User: What surface does this nanobody cover on its target, a Nudix hydrolase domain-containing protein from Katanobacteria?

Target: MVRKSPTLAVRAVISRRSYKVLLLQRTNSRTHGPGLWEVPGGMIQSGEPIVVALKREIKEETGLIIYPRSAEPLTFVSPASSEDRLVELIFRCKRVRGEKVKLSPEHQAFRWVKVEAALDLKLTPTARELMEFLLE

Starting nanobody: QVQLVETGGGLVQPGGSLKLSCAASGSLSSFFMMGWYRQAPGKQRELVATMVSGFPPTSEDSVKGRFTISRDNAKNTVYLQMNSLKPEDTAVYYCNALPLFIRGKNYWGQGTQVTVSS

Backbone model:
Amino acid sequence: MVRKSPTLAVRAVISRRSYKVLLLQRTNSRTHGPGLWEVPGGMIQSGEPIVVALKREIKEETGLIIYPRSAEPLTFVSPASSEDRLVELIFRCKRVRGEKVKLSPEHQAFRWVKVEAALDLKLTPTARELMEFLLE
Amino acid sequence: QVQLVETGGGLVQPGGSLKLSCAASGSLSSFFMMGWYRQAPGKQRELVATMVSGFPPTSEDSVKGRFTISRDNAKNTVYLQMNSLKPEDTAVYYCNALPLFIRGKNYWGQGTQVTVSS
């Protein structure tokens, strides 16, 4: 064994009117980042196309249905604290189906928040880096 | 500043083929993710094919088996080979590229028109 490829995740910046983005609060029982706010998303499964992973994770975590072919790449982040060599691909999604967010057991709250206001929340390292990127 | 320029569009009959080119002003090794999108009249721009460094290229289901994304690092060019073209493939095709660095911005080309008609 010489090298291990990085772990790849996808996340969606889901925007609505008044330039609000969706953030989810991790449950207090989570091993990593308990109670921290994050952008919806998660790990790509083995052999899974990137846009399929994006749609799946968003539906699982929020009940919302994004149109993943219209999701556009925004940036990527690799948190300095990641021991798993995690690379997170970030997509912007402006259109979504579903009226109400329905959380999975992985999250305890959600907010639609302006990017500036999001910086006042206790964010995961990835979410903080991304909110700062969006304000640049 | 990165510039992307698409070429190779045109008018083609159904069943025909075209190869689109996207010339980059910098080295392709500077990009983490590259892709082709298209926008038909009155529709949203949508993904056609994508290439992420270290992963196999993928194509959207409606063009799977017909369109293939590839790259030539020596020419700093990304390609979209389009076979078995159908009238519904008519659109402006855009190249995009995401730089290989944290917080890099995604870049878009100006687009090239593909028209599939008798």
């Amino acid at each position: 064994m010489v090298r291990k490829s990085p772990t790849l995740a996808v996340r969606a910046v889901i925007s609505r009117r008044s330039y609000k983005v969706l953030l989810l609060q991790r449950t207090n029982s989570r091993t990593h980042g308990p109670g921290l706010w994050e952008v919806p998303g998660g790990m790509i499964q083995s052999g899974e196309p990137i846009v399929v992973a994006l749609k799946r994770e968003i539906k699982e975590e929020t009940g919302l249905i994004i149109y993943p072919r219209s999701a556009e790449p925004l940036t990527f982040v690799s948190p300095a604290s990641s021991e798993d060599r995690l690379v997170e691909l970030i997509f912007r999604c402006k259109r979504v189906r579903g009226e109400k967010v329905k959380l999975s057991p992985e999250h305890q709250a959600f907010r639609w928040v302006k990017v500036e206001a999001a910086l006042d929340l206790k964010l995961t390292p990835t979410a903080r880096e991304l909110m700062e990127f969006l304000l640049e | 500043q990165v510039q992307l320029v698409e070429t190779g569009g045109g008018l083609v009959q159904p069943g025909g083929s075209l190869k689109l080119s996207c010339a980059a002003s910098g080295s392709l090794s500077s990009f983490f993710m590259m892709g082709w999108y298209r926008q038909a009249p009155g529709k949203q721009r949508e993904l056609v094919a994508t290439m992420v460094s270290g992963f196999p290229p993928t194509s959207e289901d409606s063009v799977k088996g017909r369109f293939t994304i590839s790259r030539d690092n020596a020419k700093n060019t990304v390609y979209l080979q389009m076979n078995s073209l159908k009238p519904e493939d008519t659109a402006v095709y855009y190249c995009n590229a995401l730089p290989l660095f944290i917080r890099g911005k995604n870049y878009w080309g100006q687009g090239t028109q593909v028209t599939v008609s008798s």

Expert: It covers a largely hydrophobic face built from target strand residues L8, P73, F76, V87, L89 and F91, with helical I50 alongside and charged R69, E72 and E129 around it. Numbering runs sequentially along each chain, without an antibody scheme. All structures and binding outcomes here are computed, and none is measured.

User: Does the M33W/T58P variant gain or lose affinity?

Expert: It is predicted to gain affinity and becomes the baseline. In CDR1, M33 touches target P73 and F91; W33 keeps both and adds L89 and I90, plausibly because its broad ring covers more hydrophobic surface. CDR2 position 58 makes no steady contact before or after, though its contribution cannot be separated out.

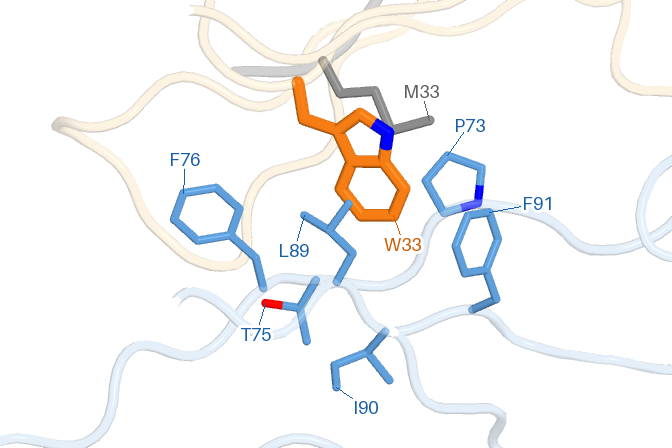
M33W near target P73, L89, I90 and F91, with the old side chain gray, the new one orange and target residues blue. Only one of the repeated predictions is pictured each time, with dashes for its possible hydrogen bonds; the discussion ignores those that don't recur across predictions.

User: Does W33V/R103W strengthen or weaken the complex?

Expert: It greatly weakens the modelled complex, leaving no reliable binding arrangement. Valine is much smaller than W33, and tryptophan cannot reproduce the salt bridge from CDR3's R103 to target E129. Either loss could be responsible.

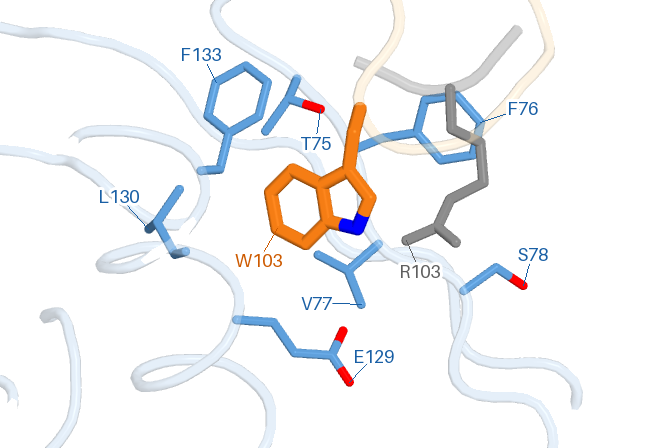
R103W with target F76, E129 and F133.

User: True or false: F32L/P99A/N106A strengthens binding.

Expert: True, predicted binding improves, and these substitutions join the baseline. CDR1 residue 32 moves from target F76 and V87 to L89, while CDR3 residue 99 still only grazes F76. N106's hydrogen bond to the target P73 backbone gives way to A106 resting against P73 and bonding, backbone to backbone, with target L74. The small side chain may let the chains approach more closely. The binder also shifts, bringing W33 onto target I50 and V51 and off L89, so no single substitution earns the credit.

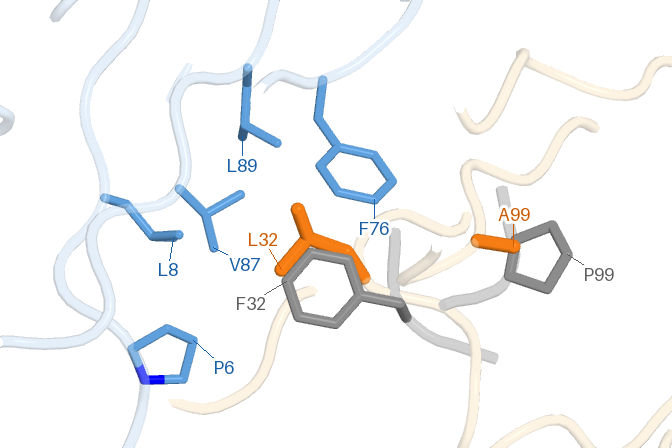
F32L/P99A with target F76, V87 and L89.

User: Is affinity gained or lost with F55Y/L100S?

Expert: The prediction is a gain, making this the baseline. In CDR2, Y55 keeps phenylalanine's contacts with target L8, I44 and I50 and adds a hydrogen bond to the L8 backbone. Position 100 in CDR3 only brushes target F76 either way. The new hydroxyl is a likely contributor, although L32 also regains target V87.

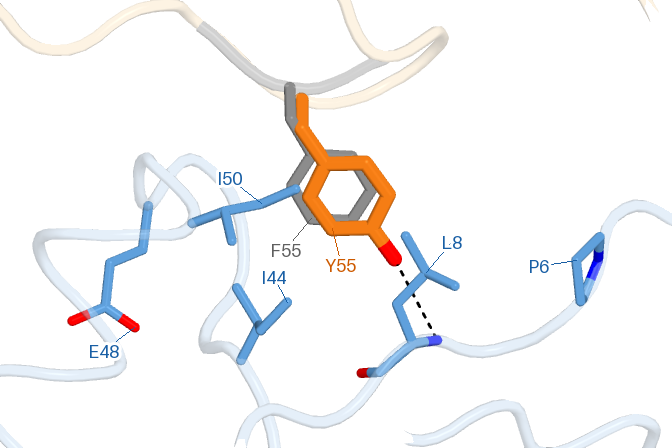
F55Y with target L8, I44 and I50.

User: Does W33M/A99S/A106Q make the complex stronger or weaker?

Expert: Much weaker, by prediction, so the baseline stays. M33 retains target P73 and F91 but loses I50 and V51. Q106 bonds to the target P73 backbone, giving up alanine's backbone link to L74, and S99 remains peripheral. Features gained in step 3 thus disappear at two sites.

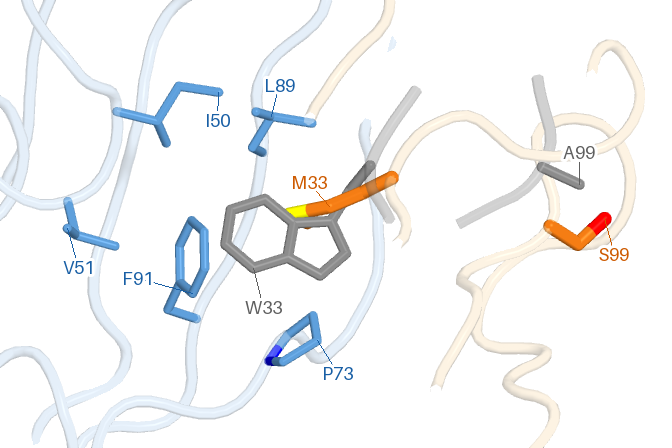
W33M/A99S with target I50, V51, P73 and F91.

User: True or false: W33F/Y55R improves binding.

Expert: False; computed binding gets weaker. F33 holds target I50, P73 and F91 but misses V51. R55 still reaches target L8 and I44, without the hydrogen bond or the I50 contact, and neighboring P56 leaves the target's G47–P49 loop. A flexible, charged chain probably suits this hydrophobic spot less than a ring.

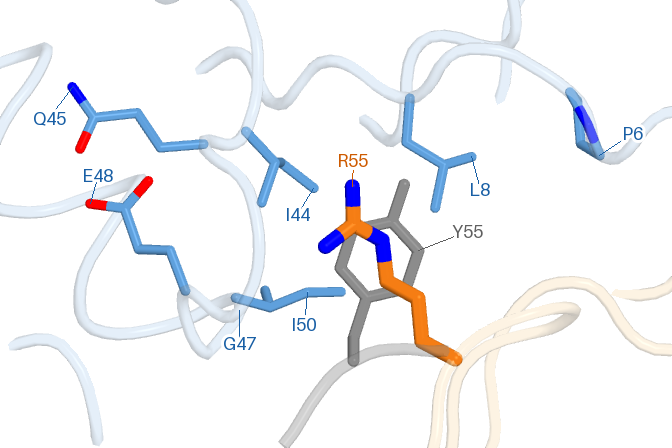
Y55R with target L8, I44 and I50.

User: Does the Y55F/A106N variant gain or lose affinity?

Expert: It loses a great deal of predicted affinity. Both positions revert to their starting residues. F55 lies against target P6 and L8, losing I44, I50 and the hydrogen bond, while N106 exchanges the target L74 backbone link for a bond to P73. This suggests that at least one of those backbone hydrogen bonds matters.

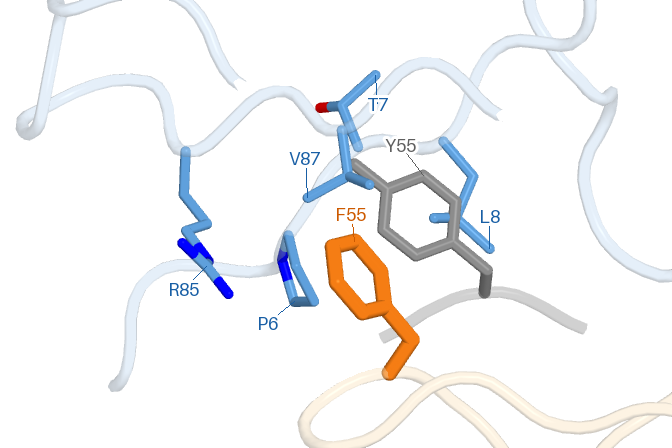
Y55F with target P6 and L8, the old binder laid onto the new pose.

User: Does Y55S/P56N strengthen or weaken the complex?

Expert: It weakens the modelled complex. Neither new CDR2 residue keeps a steady contact, whereas Y55 reaches target L8, I44 and I50, and P56 covers target G47, E48 and P49. Serine has a hydroxyl but is presumably too short to deliver it.

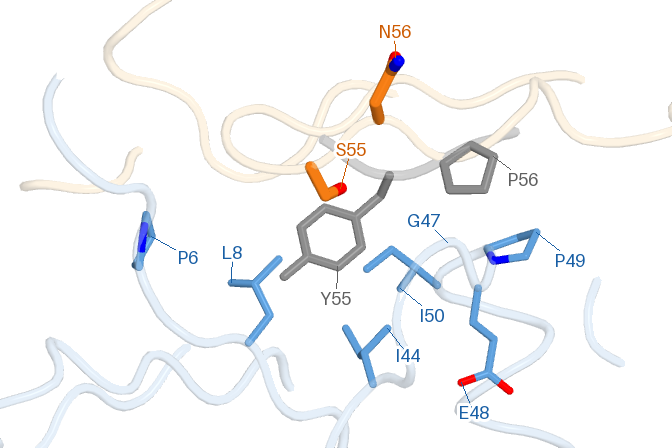
Y55S/P56N with target L8, I44, G47, E48 and P49.

User: True or false: W33M/Y55H strengthens binding.

Expert: False; binding is expected to be far weaker. Of tryptophan's four target partners, M33 keeps only F91. H55 touches only target L8, without the hydrogen bond. Both side chains are smaller than those they replace and seem unable to span the same surface.

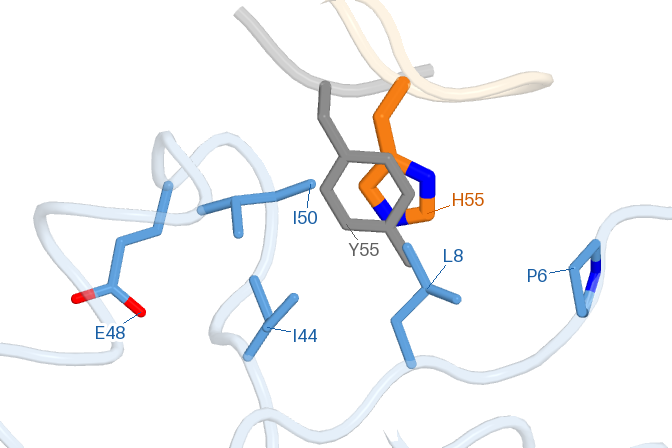
Y55H with target L8, I44 and I50.

User: Does affinity rise or fall with L32M/W33L?

Expert: Predicted affinity falls sharply. M32 preserves leucine's contacts with target F76 and V87, but L33 loses I50 and V51, keeping P73 and F91. The unchanged Y55 also leaves target I44 and I50, and its hydrogen bond moves from L8 to P6. W33 may therefore help position CDR2.

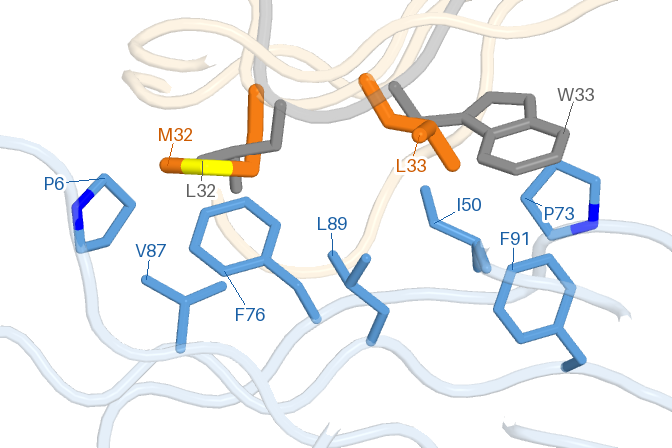
L32M/W33L with target I50, P73, F76, V87 and F91.

User: Is the complex stronger or weaker with W33M/Y55F?

Expert: It is modelled as far weaker. M33 again touches only target F91, and F55 settles on target P6 and L8 with no hydrogen bond. Binder V52 also loses target I50. Hydrophobicity alone is apparently not enough for this pair of positions.

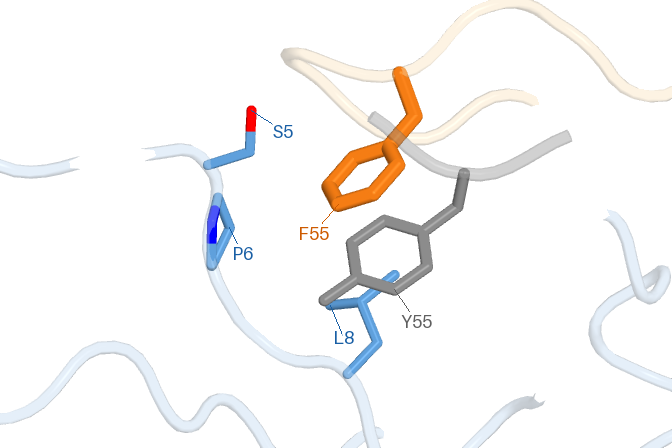
Y55F with target S5, P6 and L8, the old binder laid onto the new pose.

User: True or false: S100G/R103K/G104L improves binding.

Expert: False; predicted binding drops steeply. K103 keeps the positive charge but only skims target F76 and E129, losing the salt bridge. L104 loses glycine's backbone hydrogen bond to target T75, perhaps because a side chain prevents the close approach. Position 100 remains marginal.

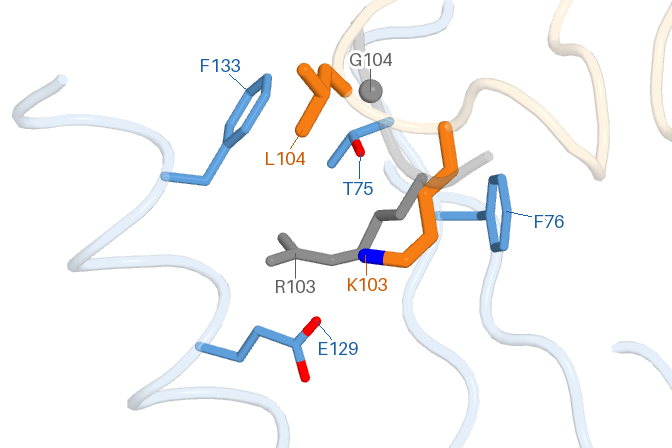
R103K/G104L with target T75, F76, E129 and F133.

User: Does the L32W/W33E/S100M variant gain or lose affinity?

Expert: The computed loss is large, and no dependable placement emerges, so the new contacts are unknown. Glutamate puts a charge where W33 meets hydrophobic target residues, and W32 may crowd leucine's place against target F76 and V87. The effect of M100 cannot be told apart.

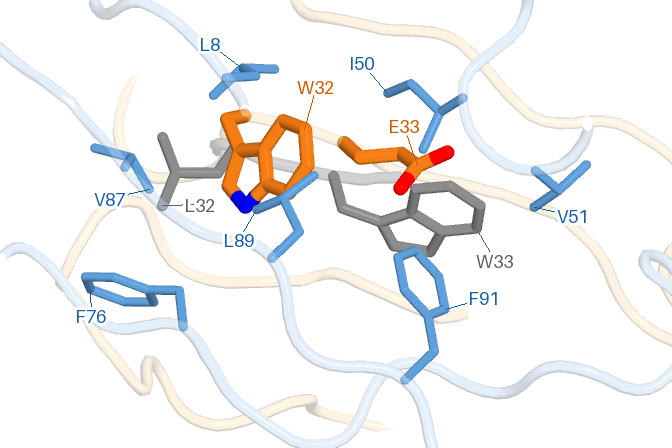
L32W/W33E with target I50, F76, V87 and F91, the variant laid onto the earlier design's pose.

User: Does P56W/P57L strengthen or weaken the complex?

Expert: It is predicted to weaken it greatly. W56 has no lasting contact, abandoning target G47–P49. L57 reaches target I50, where proline only grazes P49, but the binder shifts, and W33 trades target I50 and V51 for L89 and I90. The rigid prolines may hold CDR2 in shape.

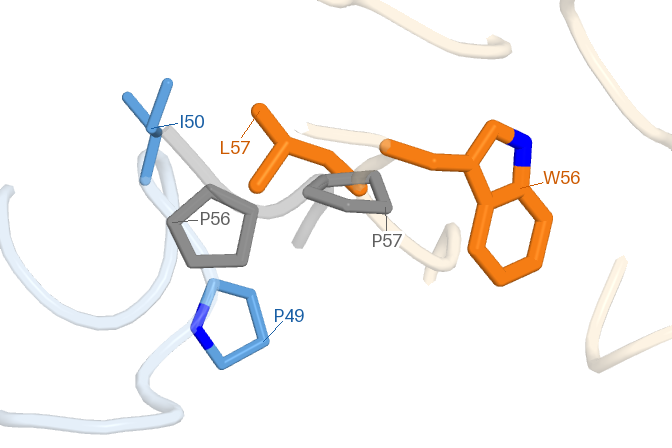
P56W/P57L with target P49 and I50, the old binder laid onto the new pose.

User: True or false: L32D/V52T strengthens binding.

Expert: False; expected binding is much weaker. D32 leaves target F76 and V87 and only brushes I50 and L89, consistent with a charge suiting this hydrophobic patch poorly. In CDR2, T52 keeps valine's contact with target I50, but Y55 loses it, and P56 loses target E48 and P49.

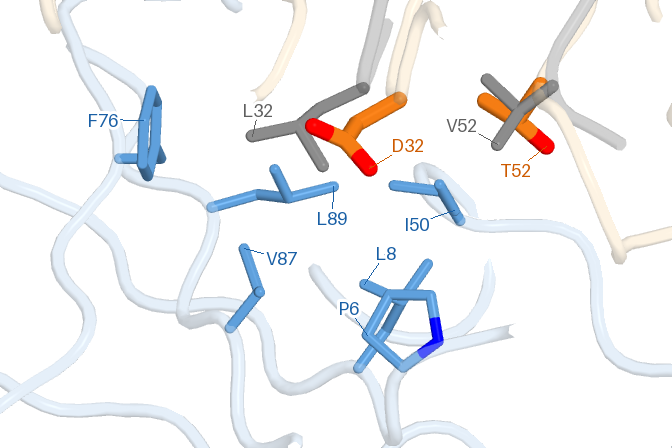
L32D/V52T with target I50, F76, V87 and L89.

User: Which design comes out best overall?

Expert: The baseline from step 4, carrying F32L/M33W/F55Y/T58P/P99A/L100S/N106A. Its predicted binding is far better than the starting nanobody's, and its interface is modelled with confidence.

Its sequence: QVQLVETGGGLVQPGGSLKLSCAASGSLSSFLWMGWYRQAPGKQRELVATMVSGYPPPSEDSVKGRFTISRDNAKNTVYLQMNSLKPEDTAVYYCNALASFIRGKAYWGQGTQVTVSS

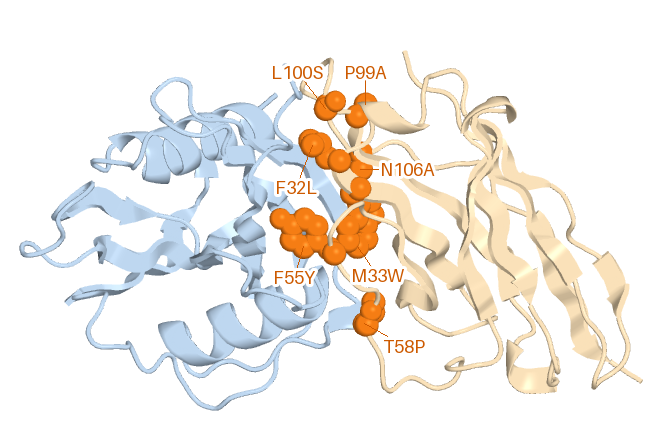
The whole final complex, target pale blue and binder pale orange, with side chains that differ from the start as orange spheres.

User: What does this target want from a binder?

Expert: The predictions favor tryptophan at binder position 33, spanning target I50, V51, P73 and F91, and tyrosine at 55, covering target L8, I44 and I50 while bonding to the L8 backbone. Beside them, they favor a moderate hydrophobic side chain at 32, against target F76 and V87, and proline at 56, against the target's G47–P49 loop.

In CDR3, they favor small G104 and A106, whose backbones bond to target T75 and L74, and R103 opposite target E129. Binder framework residues R45 and E46 add salt bridges to target E72 and R69, though neither is varied.

They disfavor shrinking residue 33 or 55, placing charges on the hydrophobic face, replacing P56, and enlarging residue 104 or 106. Every step combines substitutions, so these preferences are inferences, best supported at 33 and 55, where the most alternatives are tried.